Designing a minibinder for a glyoxalase-like domain protein

The target is a glyoxalase-like domain protein from Actinomycetes.

Target sequence: MALKLTMIYQPVADLDRAVTFYRDTLGWDEAWRMGDTTAAFKIPDSEIEVMLDIPTDDPHGQSGFYEVADVDAYFAEKKDSVDFVVQPMDLPPIRYAAFKDPDGNVFRIYHSTDEAPEG

Starting binder: MSEEEERKERLEELREVLQEVLSELYREAKEEEDDPEALDNFRKRMMALAFKQGLGSDFYDYVIEEGVDFDEESLKKAARKFVKKKLGLD

Predicted starting complex, target first:
């Protein structure tokens, strides 16, 4: 089952400072914001975004968000060989899980629960 | 059950309420938003909110500060207000 990278999660200590860097220093386009804790920027010439976030309780650090066709099927296929730090759960409007590689790097996987999965 | 297990169970209840509210708000946005890019950005904002590890704990603090009763109807109304505030829709 294929993984499609859609967003890069980047924890930041100061959102305003980070926004200034991405918007003014890099000249990237801001895509969206959530409150005063999160902002996303479009990576030029790409459909991938960087999500900048002030974490409150995030033990995972910098990571990728990957879309899959079916989170539960991916989990069932991999669960005996992969360390899932978050088992499949509903986080409307998505279904979500997370696993780590042998060095502790985290993969966040999801699929939209409001649309049919894409192949 | 230990005190830690009771807190974990309570937070799980609040996460379930938050999940229901997130689903409702997204369905409402789908009915009201005609611009596909705007709807997609709204979905991503909801994803960002849903991924925050402390969301349940933050909502619990909100419930206590606001004096919200621990019944399903009251919690759901509070959760809608809390989520809208986090998303900047208030």
């Amino acid at each position: 089952m294929a993984l499609k990278l859609t967003m890069i999660y980047q924890p930041v200590a100061d959102l305003d400072r980070a926004v200034t860097f991405y918007r003014d220093t890099l000249g990237w386009d801001e895509a969206w914001r959530m409150g005063d804790t999160t902002a996303a920027f479009k990576i030029p010439d790409s459909e991938i975004e960087v999500m900048l976030d002030i974490p409150t309780d995030d033990p995972h650090g910098q990571s990728g968000f990957y879309e899959v066709a079916d989170v539960d099927a991916y989990f069932a296929e991999k669960k005996d060989s992969v360390d899932f730090v978050v088992q499949p759960m509903d986080l409307p409007p998505i279904r979500y899980a997370a696993f780590k590689d042998p060095d502790g790097n985290v993969f966040r996987i999801y699929h939209s629960t409001d649309e049919a999965p894409e192949g | 059950m230990s005190e830690e297990e009771e807190r974990k169970e309570r937070l799980e209840e609040l996460r379930e309420v938050l999940q229901e509210v997130l689903s409702e708000l997204y369905r409402e946005a789908k009915e009201e938003e005609d611009d596909p890019e705007a709807l997609d950005n709204f979905r991503k904002r909801m994803m960002a909110l849903a991924f925050k590890q402390g969301l349940g704990s933050d909502f619990y603090d909100y419930v206590i500060e606001e004096g919200v009763d621990f019944d399903e109807e009251s919690l759901k109304k509070a959760a809608r207000k809390f989520v809208k505030k986090k998303l900047g829709l208030d």

All structures and mutation effects here are computed predictions, not measurements.

1. Q: Binder Lys44 lies against target Trp32 and forms a salt bridge with Glu49, while binder Ala50 touches target Leu91. What follows from mutating lysine 44 to alanine and alanine 50 to leucine? A: This variant is predicted to weaken binding greatly, so the starting design remains the incumbent. No reliable bound arrangement emerges. A lost charge pair or crowding at position 50 could be responsible.

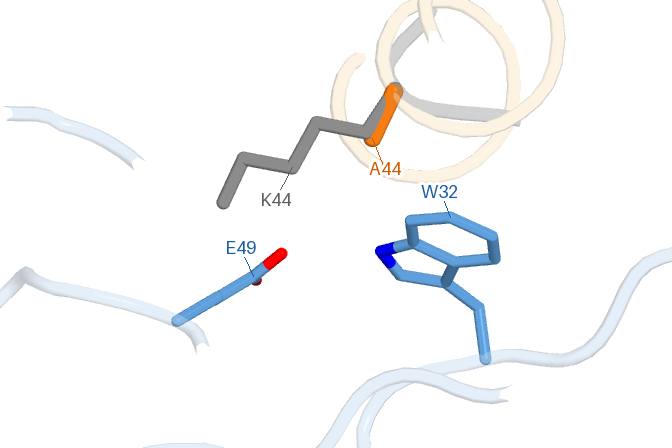
Lysine 44 to alanine beside target Trp32 and Glu49, with the old side chain gray, the new orange and the target's residues blue. The close-ups each come from a single predicted structure, whose polar contacts are dashed; the description keeps to bonds found in a majority of the models.

2. Q: Binder Leu22 touches target Pro92, and binder Phe51 meets target Phe65, Leu91, Ile94 and Tyr96. How do leucine 22 to phenylalanine and phenylalanine 51 to threonine fare? A: The pair is predicted to strengthen binding and is carried forward. Phe22 reaches target Leu91, and Thr51 meets target Tyr9, Phe65 and Arg108. A smaller residue may seat the binder's second helix better, though either mutation could supply the gain.

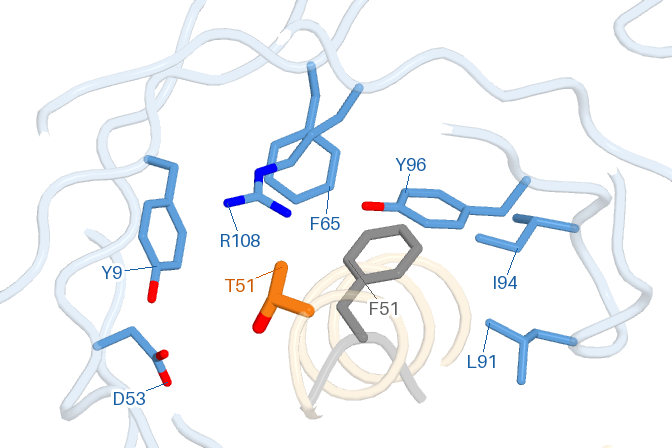
Phenylalanine 51 to threonine among target Tyr9, Phe65, Leu91 and Arg108.

3. Q: The binder's loop residue Gln53 grazes target Thr56, Asp57 and Asp58. What does glutamine 53 to methionine do? A: Predicted binding hardly moves, and the incumbent stays. Met53 touches target His60 and Val86 and makes a backbone hydrogen bond to Asp57. Contacts lost at target Pro92 and Pro93 may offset these gains.

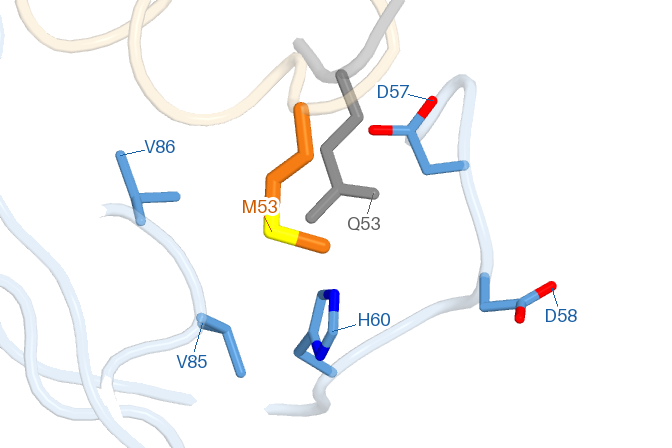
Glutamine 53 to methionine near target Asp57, His60 and Val86.

4. Q: On the binder's second helix, Arg43 rests on target Pro93 and Ile94 and hydrogen-bonds to Ser112. What about arginine 43 to lysine? A: With predicted binding about level, the incumbent stands. Lysine keeps all three contacts, suggesting that either long, positive side chain serves equally.

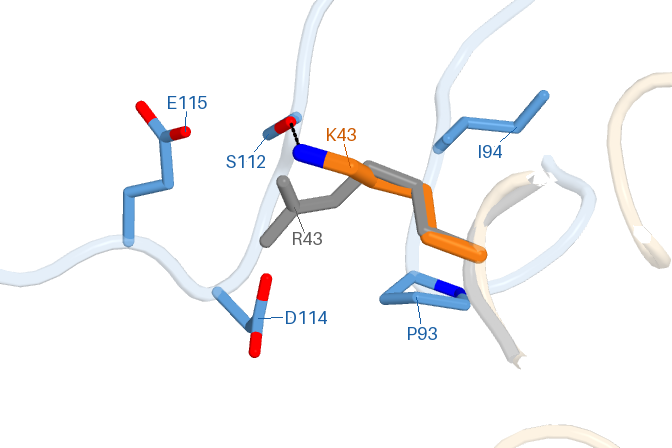
Arginine 43 to lysine beside target Pro93, Ile94 and Ser112.

5. Q: Binder Met47 contacts target Met7, Phe65 and Tyr110. Binder Lys52, in a loop, pairs with target Asp53, hydrogen-bonds to the Ile54 backbone and touches Thr56. What comes of methionine 47 to isoleucine with lysine 52 to asparagine? A: Binding is predicted to stay similar, and neither is kept. Ile47 meets target Pro93 and Ile94, while Asn52 only brushes target Thr56. The salt bridge seems dispensable here, perhaps because new hydrogen bonds elsewhere compensate.

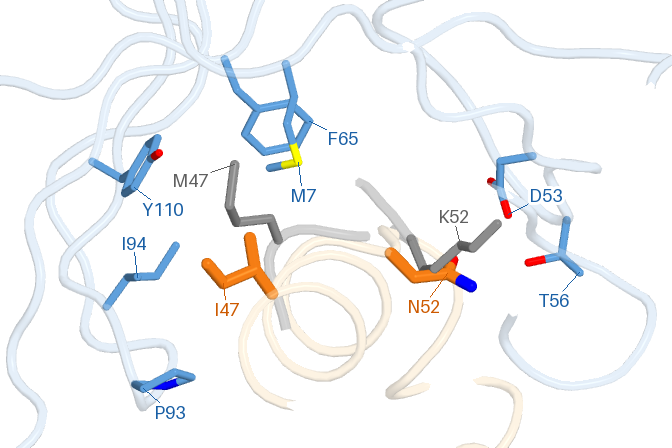
Methionine 47 to isoleucine and lysine 52 to asparagine, with target Asp53, Thr56, Phe65 and Ile94.

6. Q: Binder Met47 sits against target Met7, Phe65 and Tyr110, and Leu87, on the binder's fourth helix, skims target Met34 and Gly35. How do methionine 47 to alanine and leucine 87 to isoleucine fare? A: They are predicted to weaken binding and are dropped. The binder shifts, with Ala47 touching target Ile94 and Tyr110, and Ile87 grazing target Trp32. Alanine may underfill the hydrophobic patch, although its effect is not isolated.

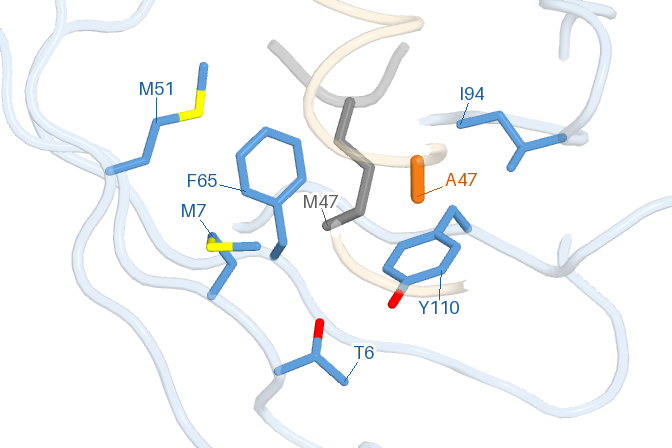
Methionine 47 to alanine among target Met7, Phe65, Ile94 and Tyr110.

7. Q: Binder Asn41 leans on target Trp32, and binder Lys52 engages target Asp53, Ile54 and Thr56. What happens with asparagine 41 to valine and lysine 52 to alanine? A: The incumbent stays, as this variant is predicted to weaken binding. Val41 still touches Trp32, but Ala52 has no lasting partner. Losing a polar side chain at either position could explain the result.

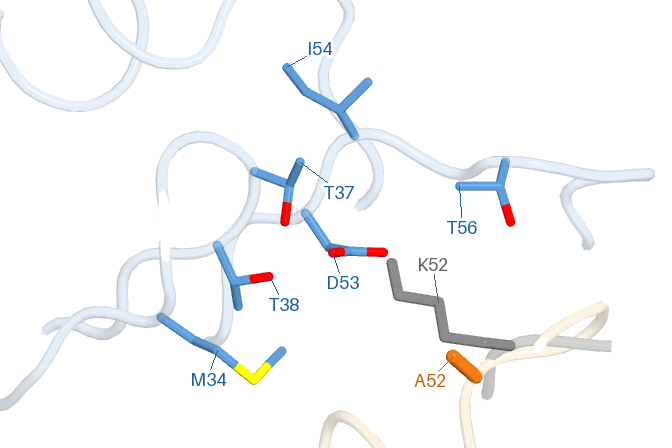
Lysine 52 to alanine near target Asp53, Ile54 and Thr56.

8. Q: Binder Met47 touches target Met7, Phe65 and Tyr110, and binder Thr51 touches target Tyr9, Phe65 and Arg108. What about methionine 47 to tryptophan with threonine 51 to aspartate? A: Weaker binding is predicted, and both are discarded. Trp47 keeps methionine's partners and adds target Ile94, whereas Asp51 only just reaches target Leu91. A charge beside nonpolar residues may be costly, as may tryptophan's bulk.

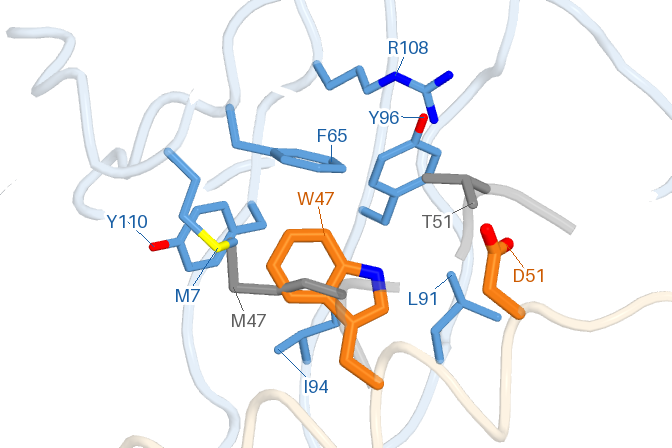
Methionine 47 to tryptophan and threonine 51 to aspartate, with target Phe65, Leu91, Ile94 and Tyr110.

9. Q: With binder Met47 still against target Met7, Phe65 and Tyr110, what does methionine 47 to isoleucine do alone? A: It leaves predicted binding much the same and is not adopted. Ile47 trades those partners for target Ile94, so a medium-sized hydrophobic residue can apparently fit in more than one way.

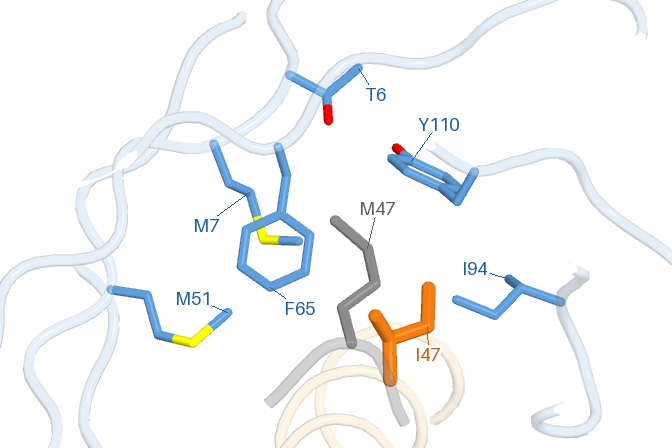
Methionine 47 to isoleucine among target Met7, Phe65, Ile94 and Tyr110.

10. Q: Ala50, on the binder's second helix, now touches target Tyr96. What follows from alanine 50 to glutamine? A: This mutation is predicted to strengthen binding and joins the incumbent. Gln50 lies against target Leu91 and hydrogen-bonds to the backbones of Leu91 and Pro92. Its amide probably helps by reaching polar groups that alanine's methyl cannot satisfy.

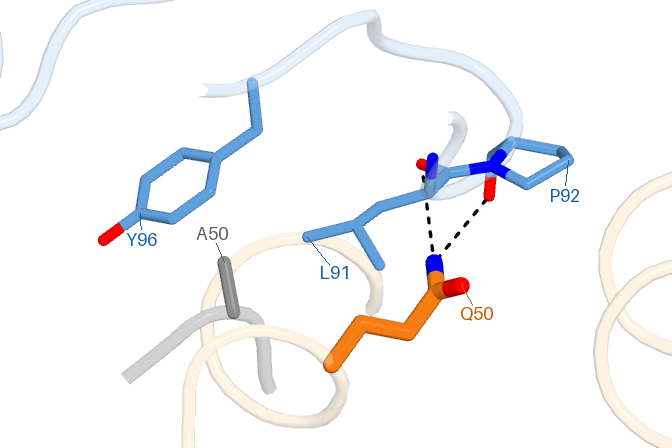
Alanine 50 to glutamine beside target Leu91, Pro92 and Tyr96.

11. Q: Binder Arg45 lies along target Trp32, Arg33 and Met34. How does arginine 45 to lysine fare? A: Little changes in predicted binding, so arginine stays. Lys45 retains Trp32 and Met34 and hydrogen-bonds to the Arg33 backbone, its long carbon chain likely doing the same job.

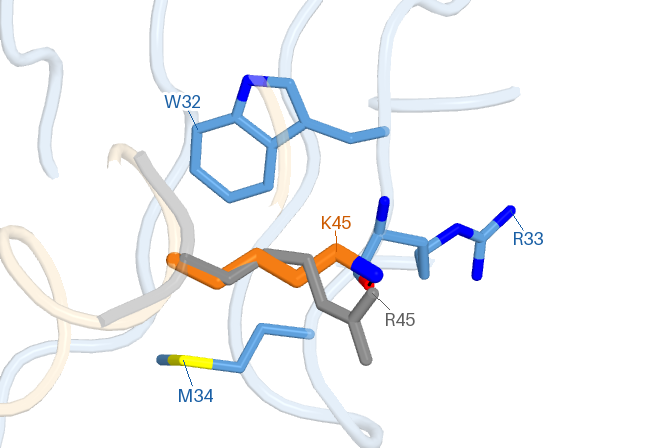
Arginine 45 to lysine along target Trp32, Arg33 and Met34.

12. Q: Gln19, on the binder's first helix, hydrogen-bonds to the target's Asp90 backbone and touches Pro92, while binder Arg43 touches target Pro93. What comes of glutamine 19 to lysine with arginine 43 to phenylalanine? A: Together they are predicted to strengthen binding, giving a new incumbent. Lys19 touches Asp90 and Pro92 without the hydrogen bond, and Phe43 spreads over target Pro93, Ile94, Tyr110 and Ser112. The ring's broader packing is a plausible cause, but neither mutation is tested alone.

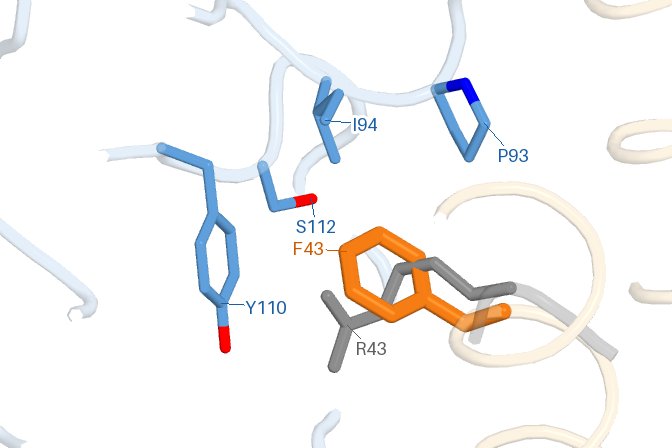
Arginine 43 to phenylalanine among target Pro93, Ile94, Tyr110 and Ser112.

13. Q: Binder Asn41 touches target Trp32 and hydrogen-bonds to the Ala31 backbone; binder Lys52 bonds with target Asp53 and the Ile54 backbone. What about asparagine 41 to methionine and lysine 52 to valine? A: The combination is predicted to weaken binding and is set aside. Met41 rests on Ala31 and Trp32, and Val52 on target Tyr9 and Phe65. Nonpolar contact apparently fails to repay the lost polar bonds.

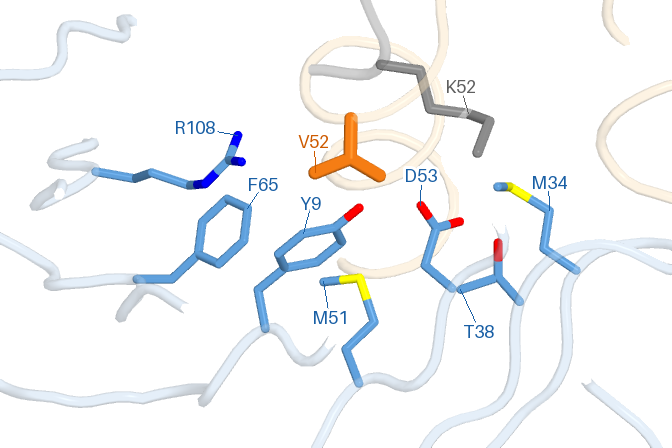
Lysine 52 to valine near target Tyr9, Asp53 and Phe65.

14. Q: Binder Arg45 spans target Trp32 through Met34, hydrogen-bonding to the Arg33 backbone, while the binder's loop residue Gly54 has no stable partner. What do arginine 45 to lysine and glycine 54 to alanine do? A: Predicted binding holds steady, and neither is retained. Lys45 preserves most of arginine's contacts, and Ala54 merely skims target Thr56, probably adding little.

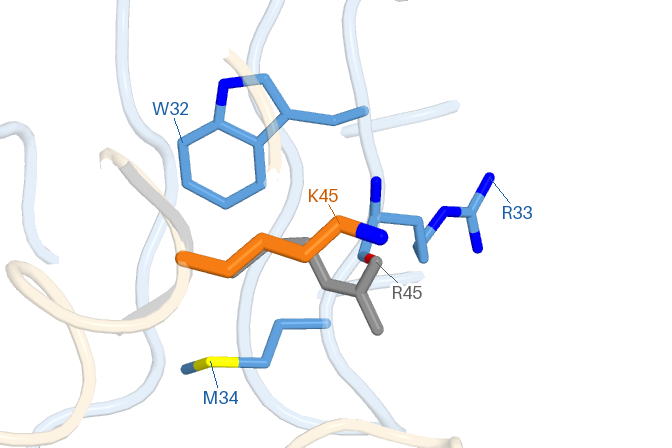
Arginine 45 to lysine beside target Trp32, Arg33 and Met34.

15. Q: Binder Arg45 again covers target Trp32, Arg33 and Met34. What happens with arginine 45 to glutamine? A: No appreciable change in binding is predicted, and the incumbent remains. Gln45 keeps all three partners and the backbone hydrogen bond, suggesting that positive charge is unnecessary here.

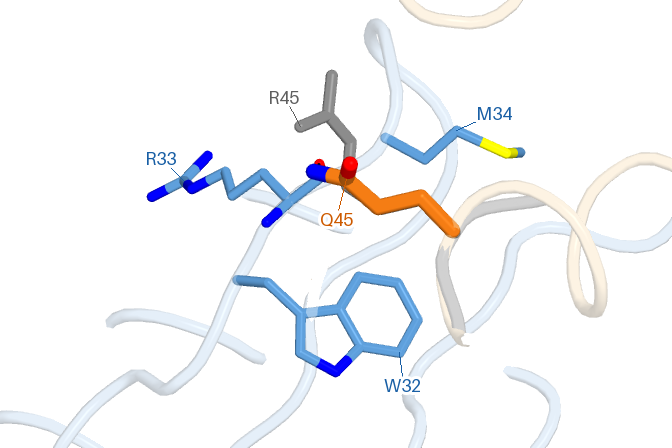
Arginine 45 to glutamine along target Trp32, Arg33 and Met34.

16. Q: Binder Ser23 grazes target Pro92, and binder Gly54 lacks a lasting contact. How do serine 23 to alanine and glycine 54 to alanine fare? A: The variant roughly matches the incumbent in predicted binding and is not kept. Ala23 settles against Pro92, and Ala54 brushes target Thr56 and Asp57, contacts that seem too small to matter.

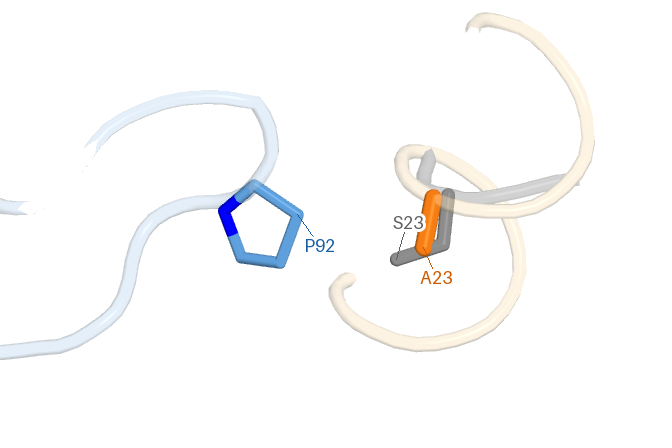
Serine 23 to alanine beside target Pro92.

The best design carries glutamine 19 to lysine, leucine 22 to phenylalanine, arginine 43 to phenylalanine, alanine 50 to glutamine and phenylalanine 51 to threonine. Its interface is modelled with confidence, and it is predicted to bind far more strongly than the starting design.

Final binder: MSEEEERKERLEELREVLKEVFSELYREAKEEEDDPEALDNFFKRMMALQTKQGLGSDFYDYVIEEGVDFDEESLKKAARKFVKKKLGLD

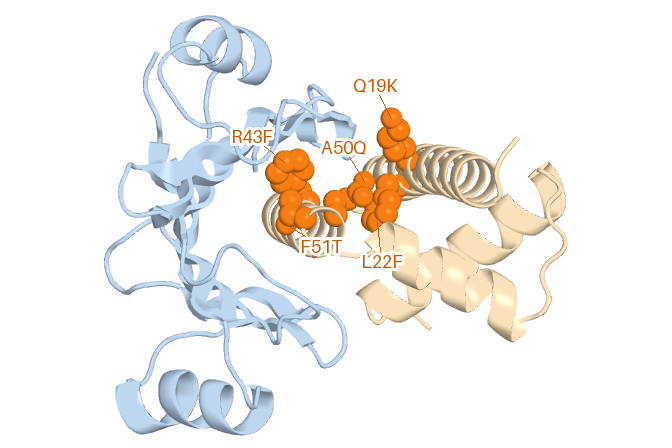
The final complex, with the target pale blue, the binder pale orange and mutated side chains as orange spheres.

The predictions favor a binder whose second helix carries the interface, with its first helix alongside target Pro92 and Pro93. The clearest single gain is glutamine at binder position 50, hydrogen-bonding to the target backbone at Pro92. Two binder pairs are also favored: aromatic Phe43, over target Pro93, Ile94 and Tyr110, together with Lys19; and small, uncharged Thr51, beside target Phe65, together with Phe22.

Binder position 47 suits methionine or isoleucine, while 45 accepts arginine, lysine or glutamine along target Trp32 and Met34. The predictions also favor keeping binder Lys44 opposite target Glu49, and polar residues at binder positions 41 and 52.

The binder changes to avoid are known only in pairs: alanine at 44 with leucine at 50 above all, nonpolar residues at both 41 and 52, alanine at 47 with isoleucine at 87, and tryptophan at 47 with aspartate at 51.